Q: The target is a carrier domain-containing protein from Protofrankia: MTKNLEITVDREELRGLVADAIERPPAEVVDDADFISELDLDSLMMLEIVVRLEKRYRIKVKDEEFAGITSLNGVYDLVTAKLGGT

The starting minibinder is: SPDDERKEEIKESFRRAYRVTRAAIKEQRRELEERAGELSPEELEKMKRKIERYQRFLDDLYREIEENDLDLDEVEGLYQAIRILYNILTN

A: All structures and binding effects here are computed estimates, untested by experiment.

Q: In the binder's third helix, Gly77 has no steady contact and Gln80 hydrogen-bonds to target Asp63. Does p.Gly77Asn with p.Gln80Ser sacrifice binding strength?

A: No, predicted strength improves greatly, and this variant becomes the baseline. Asn77 rests against target Glu54 and hydrogen-bonds to the backbone of Ile59. Ser80 bonds to target Lys60, which loses its salt bridge to binder Glu76. Asparagine probably supplies an anchor that glycine, lacking a side chain, cannot.

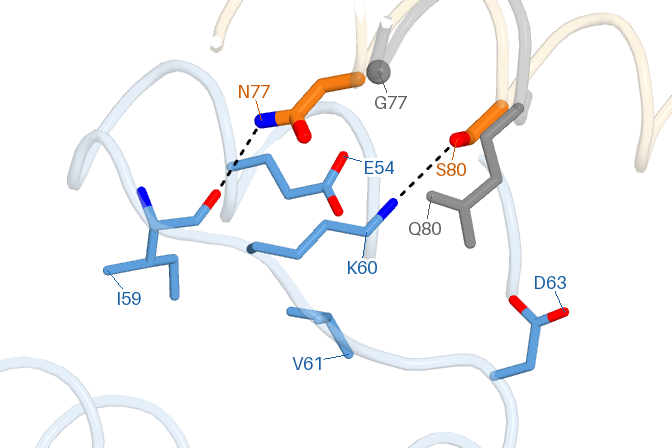
Mutations p.Gly77Asn and p.Gln80Ser near target Glu54, Ile59, Lys60 and Asp63, with old side chains gray, new ones orange and target residues blue. Each close-up shows one of several predicted models, with close polar atoms joined by dashes; a bond that most other predictions lack is treated as absent in the text.

Q: Binder Lys7 and Thr21, in the first helix, make no steady target contact. Do p.Lys7Ala and p.Thr21Asn improve or worsen binding?

A: They improve predicted binding, and both join the baseline. Neither new residue engages the target, though binder Leu61 now meets target Val51. Any effect is presumably indirect.

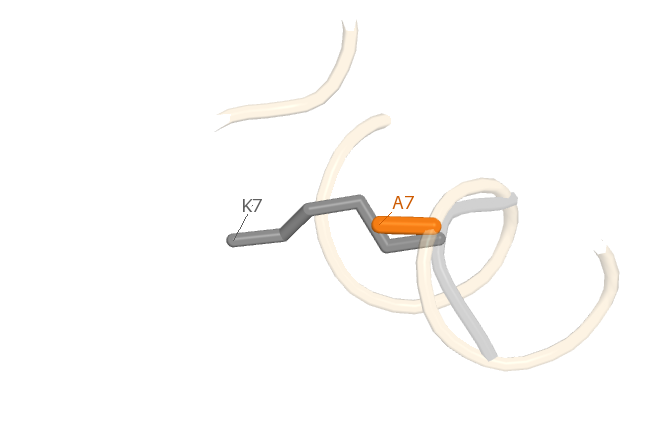
Mutation p.Lys7Ala, with no target residue close enough to show.

Q: In the binder's second helix, Tyr54 touches target Leu44, while Phe57 covers Leu44, Leu47, Glu48 and Val51. Choose one label for p.Tyr54Val with p.Phe57Thr: beneficial, detrimental or neutral.

A: Strongly detrimental, by prediction. Val54 only grazes target Leu44. Thr57 hydrogen-bonds to target Glu48 but misses Leu47 and Val51. Short side chains apparently cannot cover this largely hydrophobic patch as the rings do.

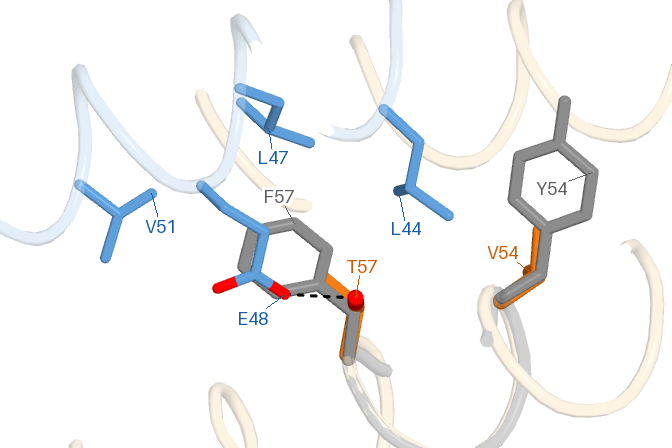
Mutations p.Tyr54Val and p.Phe57Thr beside target Leu44, Leu47, Glu48 and Val51.

Q: Binder Arg53, in the second helix, forms salt bridges with target Asp42 and Glu48 and lies against Leu44 and Met45. Binder Ile88, in the third, touches target Ser43 and Leu47. How do p.Arg53Lys and p.Ile88Thr affect the bound state?

A: The modelled bound state is greatly destabilised. Both new residues contact only target Leu44. Lysine keeps the charge but perhaps lacks the reach of arginine's broad tip, while threonine offers less nonpolar surface.

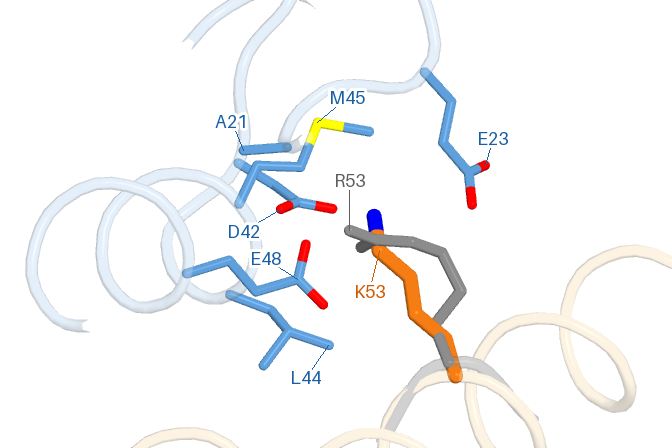
Mutation p.Arg53Lys near target Asp42, Leu44, Met45 and Glu48.

Q: Binder Arg53 holds those acids and Phe57 covers the target's Leu44 patch. Quick check on p.Arg53Leu with p.Phe57Asn: gain, loss or wash?

A: A large predicted loss, with the binder docking differently. Leu53 meets target Ile36 and Ser37, while Asn57 touches Asp42 and bonds to the Ser43 backbone. Losing charge and ring together probably leaves too little to hold the original pose.

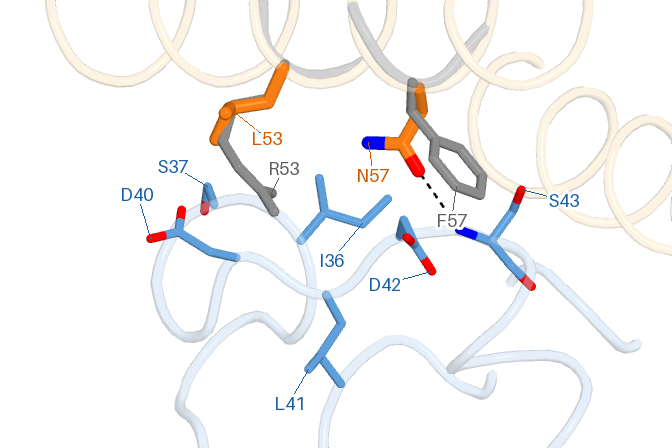
Mutations p.Arg53Leu and p.Phe57Asn near target Ile36, Ser37, Asp42 and Ser43, with the old binder overlaid on the new pose.

Q: Binder Glu74, in the third helix, pairs with target Arg58, as binder Arg53 does with Asp42 and Glu48. Does p.Arg53Ile with p.Glu74Asp tend to improve or spoil binding?

A: It spoils predicted binding badly. Asp74 keeps its salt bridge, but Ile53 touches only target Leu44, and binder Leu61 leaves target Val51. The missing positive charge is the likelier cause.

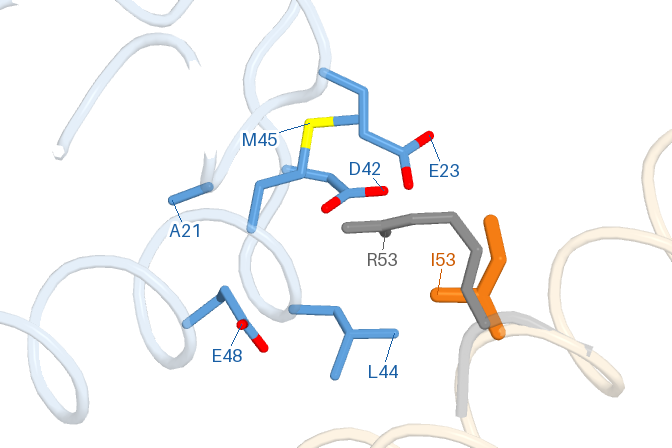
Mutation p.Arg53Ile near target Asp42, Leu44, Met45 and Glu48.

Q: In the binder's third helix, Ala81 skims target Leu47 and Val51, and Ile84 sits against Leu47 and Phe66. Does p.Ala81Tyr with p.Ile84Gln cost binding strength?

A: Yes, predicted strength falls. Tyr81 reaches target Val51 and hydrogen-bonds to Glu54, but Gln84 loses Phe66. Binder Leu61, Glu64 and Asp71 also lose contacts. The ring may crowd the interface, or glutamine may suit its nonpolar site poorly.

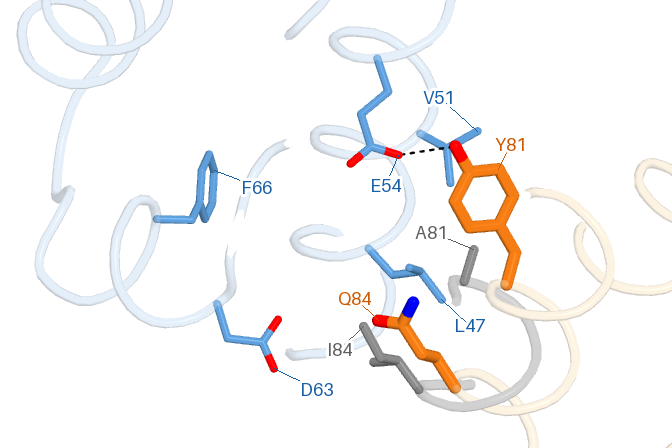
Mutations p.Ala81Tyr and p.Ile84Gln near target Leu47, Val51, Glu54 and Phe66.

Q: Binder Tyr54 touches target Leu44, and binder Ser80 hydrogen-bonds to target Lys60. Do p.Tyr54Phe and p.Ser80Gln improve or worsen binding?

A: Neither; the prediction looks neutral, and the baseline stays. Phe54 and Gln80 keep the same partners, suggesting that the tyrosine hydroxyl is dispensable and either polar residue serves at 80.

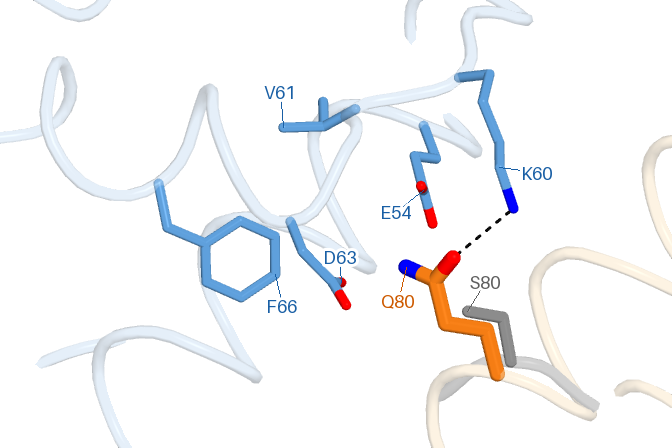
Mutation p.Ser80Gln near target Lys60 and Asp63.

Q: Binder Arg53 pairs with target Asp42 and Glu48, beside Phe57 on the hydrophobic patch. Is p.Arg53Ile with p.Phe57Arg beneficial, detrimental or neutral?

A: Highly detrimental in the prediction, which finds no reliable docking arrangement. An arginine at 57 seemingly cannot replace both the charge at 53 and the ring.

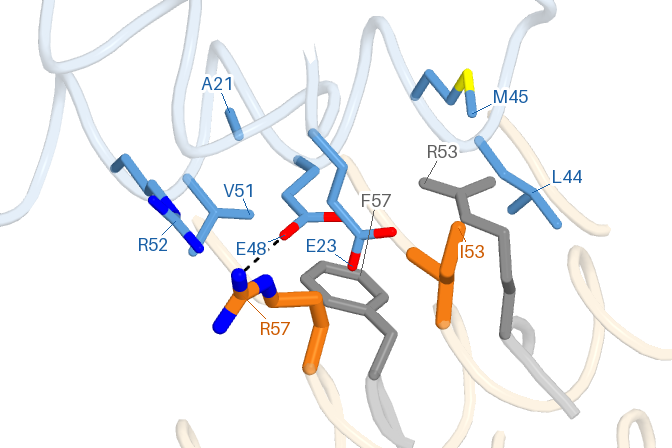
Mutations p.Arg53Ile and p.Phe57Arg near target Leu44, Met45, Glu48 and Val51.

Q: Binder Asn77 contacts target Glu54 and the Ile59 backbone, and binder Ser80 bonds to target Lys60. What do p.Asn77Gly and p.Ser80Gln do to the bound state?

A: They sharply destabilise it in the model. Gly77 has no steady partner, and Gln80 returns to target Asp63. Since the earlier variant with Gln80 and Asn77 is neutral, asparagine probably accounts for the difference.

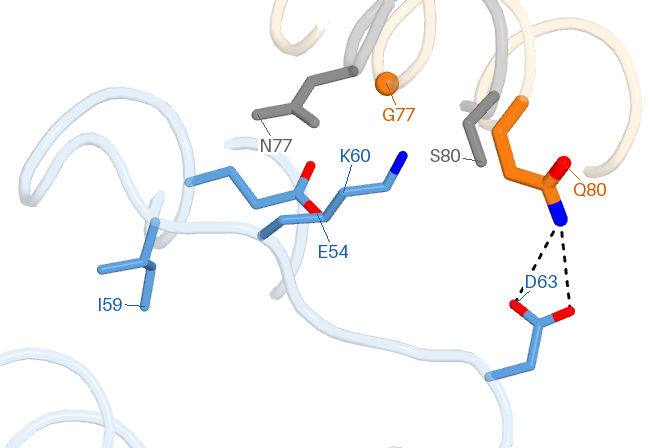
Mutations p.Asn77Gly and p.Ser80Gln near target Glu54, Ile59, Lys60 and Asp63.

Q: Binder Leu61, in the second helix, touches target Val51, and Arg53 has its acidic partners. Is p.Arg53Gln with p.Leu61Lys a gain, loss or wash?

A: A predicted loss. Lys61 still touches target Val51, presumably through its hydrocarbon stem. Uncharged Gln53 forms no salt bridges and only brushes target Leu44 and Met45, which may explain the decline.

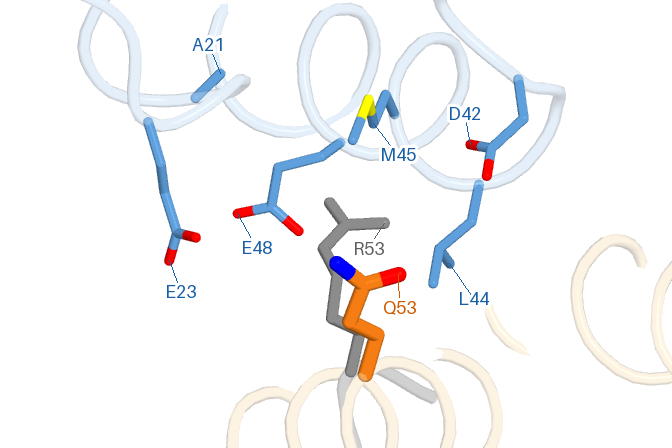
Mutation p.Arg53Gln near target Asp42, Leu44, Met45 and Glu48.

Q: Binder Glu74 pairs with target Arg58, and binder Ala81 lightly touches target Leu47 and Val51. Would p.Glu74Phe with p.Ala81Leu improve or spoil binding?

A: It is expected to spoil it severely. Leu81 meets target Val51, displacing binder Leu61, and Phe74 finds no steady partner. Binder Asp71, in the preceding loop, also loses target Arg58. Lost charge pairing and crowding could both contribute.

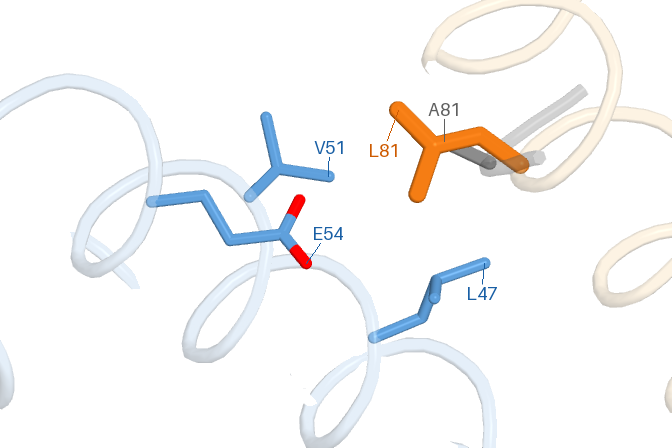
Mutation p.Ala81Leu near target Leu47, Val51 and Glu54.

Q: Binder Tyr54 lies against target Leu44, and binder Asn77 bonds to the target's Ile59 backbone. Does p.Tyr54Asn with p.Asn77Tyr sacrifice strength?

A: Yes, predicted strength drops steeply, and no trustworthy pose emerges. The exchange plausibly removes nonpolar cover at 54 while putting a bulky ring where a compact amide fits.

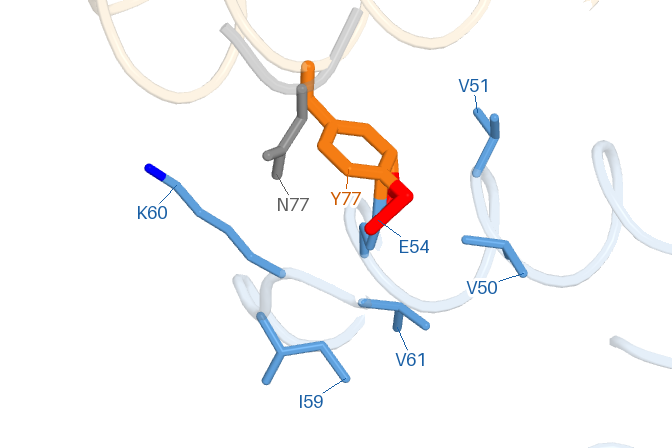
Mutation p.Asn77Tyr near target Glu54, Ile59 and Lys60.

Q: Binder Phe57 spans target Leu44, Leu47, Glu48 and Val51, and binder Ile84 meets target Leu47 and Phe66. Do p.Phe57Ile and p.Ile84Val improve or worsen binding?

A: They worsen predicted binding greatly. Ile57 loses target Leu47 and Val51, and Val84 loses Phe66, although binder Lys50 and Ile88 pick up target Leu44. Both replacements are hydrophobic, so size and shape seem to matter too.

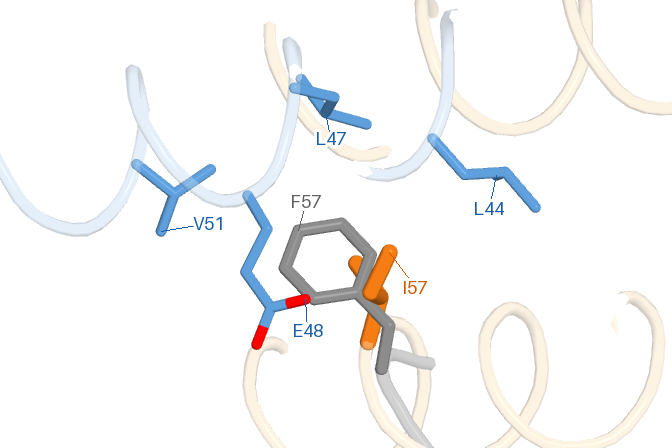
Mutation p.Phe57Ile beside target Leu44, Leu47, Glu48 and Val51.

Q: Binder Arg19, in the first helix, and Asp73, in the third, have no steady target contact in the baseline. Which label fits p.Arg19Pro with p.Asp73Leu: beneficial, detrimental or neutral?

A: Beneficial, as predicted, and both enter the baseline. Leu73 leans on target Arg58, probably along its hydrocarbon stem, while binder Arg53, Leu61 and Glu64 shed some packing. Pro19 has no steady contact and, as proline, could disturb its helix. Their separate effects are unknown.

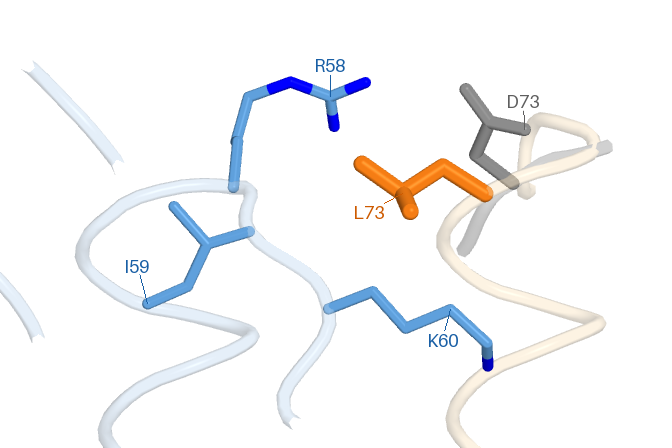
Mutation p.Asp73Leu near target Arg58, Ile59 and Lys60.

Q: Binder Arg53 now pairs with target Glu23 and Glu48 and touches Met45, while binder Ile88 touches target Ser43. How do p.Arg53Val and p.Ile88Trp affect the bound state?

A: It is heavily destabilised in the model, with no dependable placement. Valine cannot form salt bridges, and tryptophan may be too large for its site.

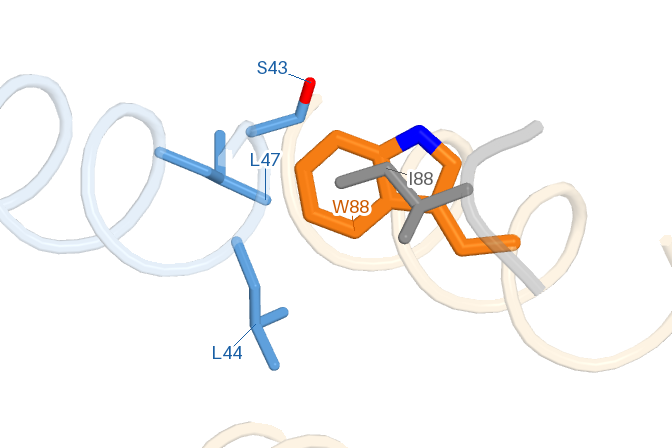
Mutation p.Ile88Trp near target Ser43, Leu44 and Leu47.

Q: Binder Ile10, in the first helix, has no steady contact, and Glu64, in the second, pairs with target Lys55. Gain, loss or wash for p.Ile10Leu with p.Glu64Asp?

A: A predicted wash, so neither is kept. Leu10 stays out of the interface and Asp64 retains the salt bridge, suggesting that either acid can reach.

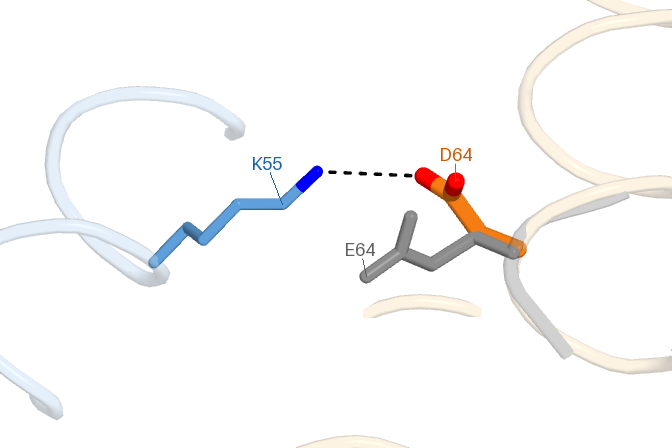
Mutation p.Glu64Asp beside target Lys55.

Q: Binder Arg53 engages target Glu23, Glu48 and Met45, and binder Leu73 rests on target Arg58. Does p.Arg53Lys with p.Leu73Lys tend to improve or spoil binding?

A: It tends to spoil predicted binding. Lys53 keeps only target Glu23, again apparently an incomplete substitute for arginine. Lys73 bonds to the backbone of target Arg58 but brings like charges close, which may also cost something.

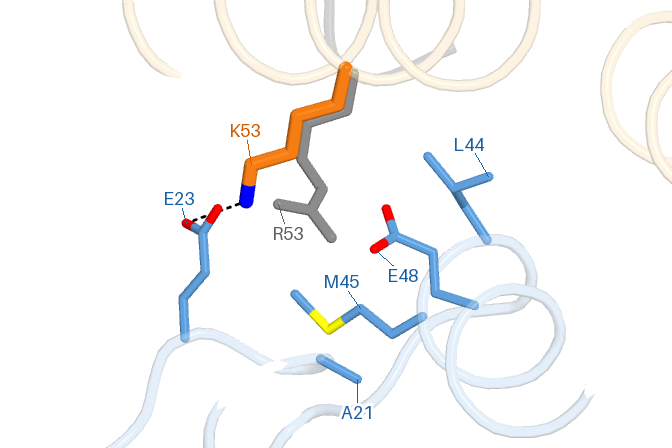
Mutation p.Arg53Lys near target Glu23, Met45 and Glu48.

Q: Binder Phe57 covers the hydrophobic patch, and Leu85, in the third helix, skims target Leu44 and Leu47. Does p.Phe57Arg with p.Leu85Lys sacrifice strength?

A: Yes, the predicted loss is large, and the pose becomes uncertain. Burying charges against the target's leucines is probably costly.

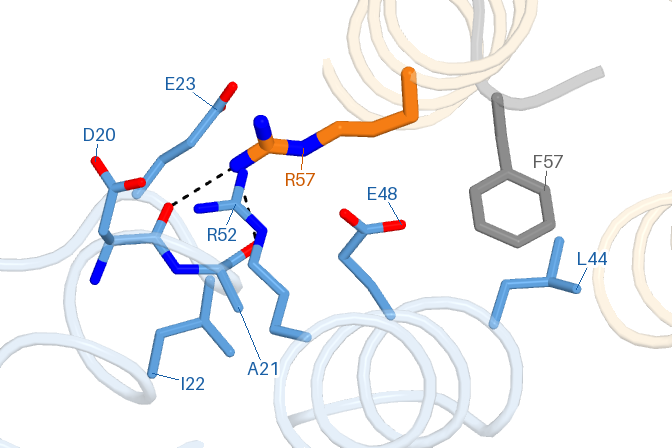
Mutation p.Phe57Arg near target Leu44, Glu48 and Arg52.

Q: Which design comes out best overall?

A: The baseline carrying p.Lys7Ala, p.Arg19Pro, p.Thr21Asn, p.Asp73Leu, p.Gly77Asn and p.Gln80Ser. It is predicted to bind far better than the start, with a confidently modelled interface.

Its sequence is: SPDDERAEEIKESFRRAYPVNRAAIKEQRRELEERAGELSPEELEKMKRKIERYQRFLDDLYREIEENDLDLLEVENLYSAIRILYNILTN

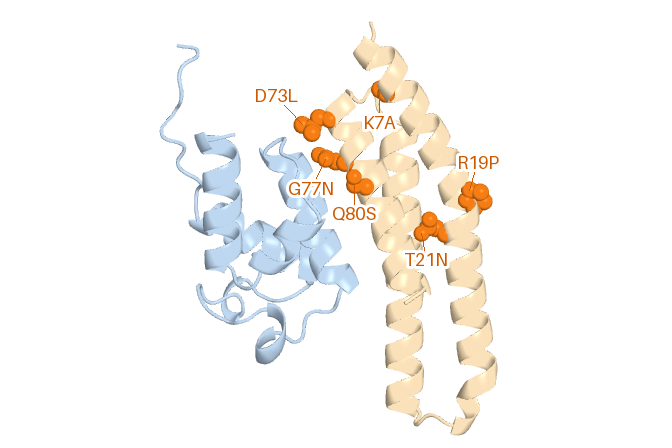
The final complex, with the target pale blue, the binder pale orange and side chains that differ from the start as orange spheres.

Q: What does this target want from a binder?

A: The predictions favor a hydrophobic centre: binder Phe57 over target Leu44, Leu47 and Val51, an aromatic ring at 54, and isoleucines at 84 and 88. Around it, they favor binder Arg53 between target Glu23 and Glu48, and binder Asn77 bonding to the target's Ile59 backbone. Binder acids at 64, 71 and 74 complement target Lys55 and Arg58, with Leu73 alongside Arg58 and serine or glutamine at 80 facing Lys60.

They disfavor replacing binder Arg53, Phe57 or Asn77, shrinking or charging the hydrophobic centre, and adding bulk at 81. Because every variant pairs mutations, these preferences for single positions remain inferences.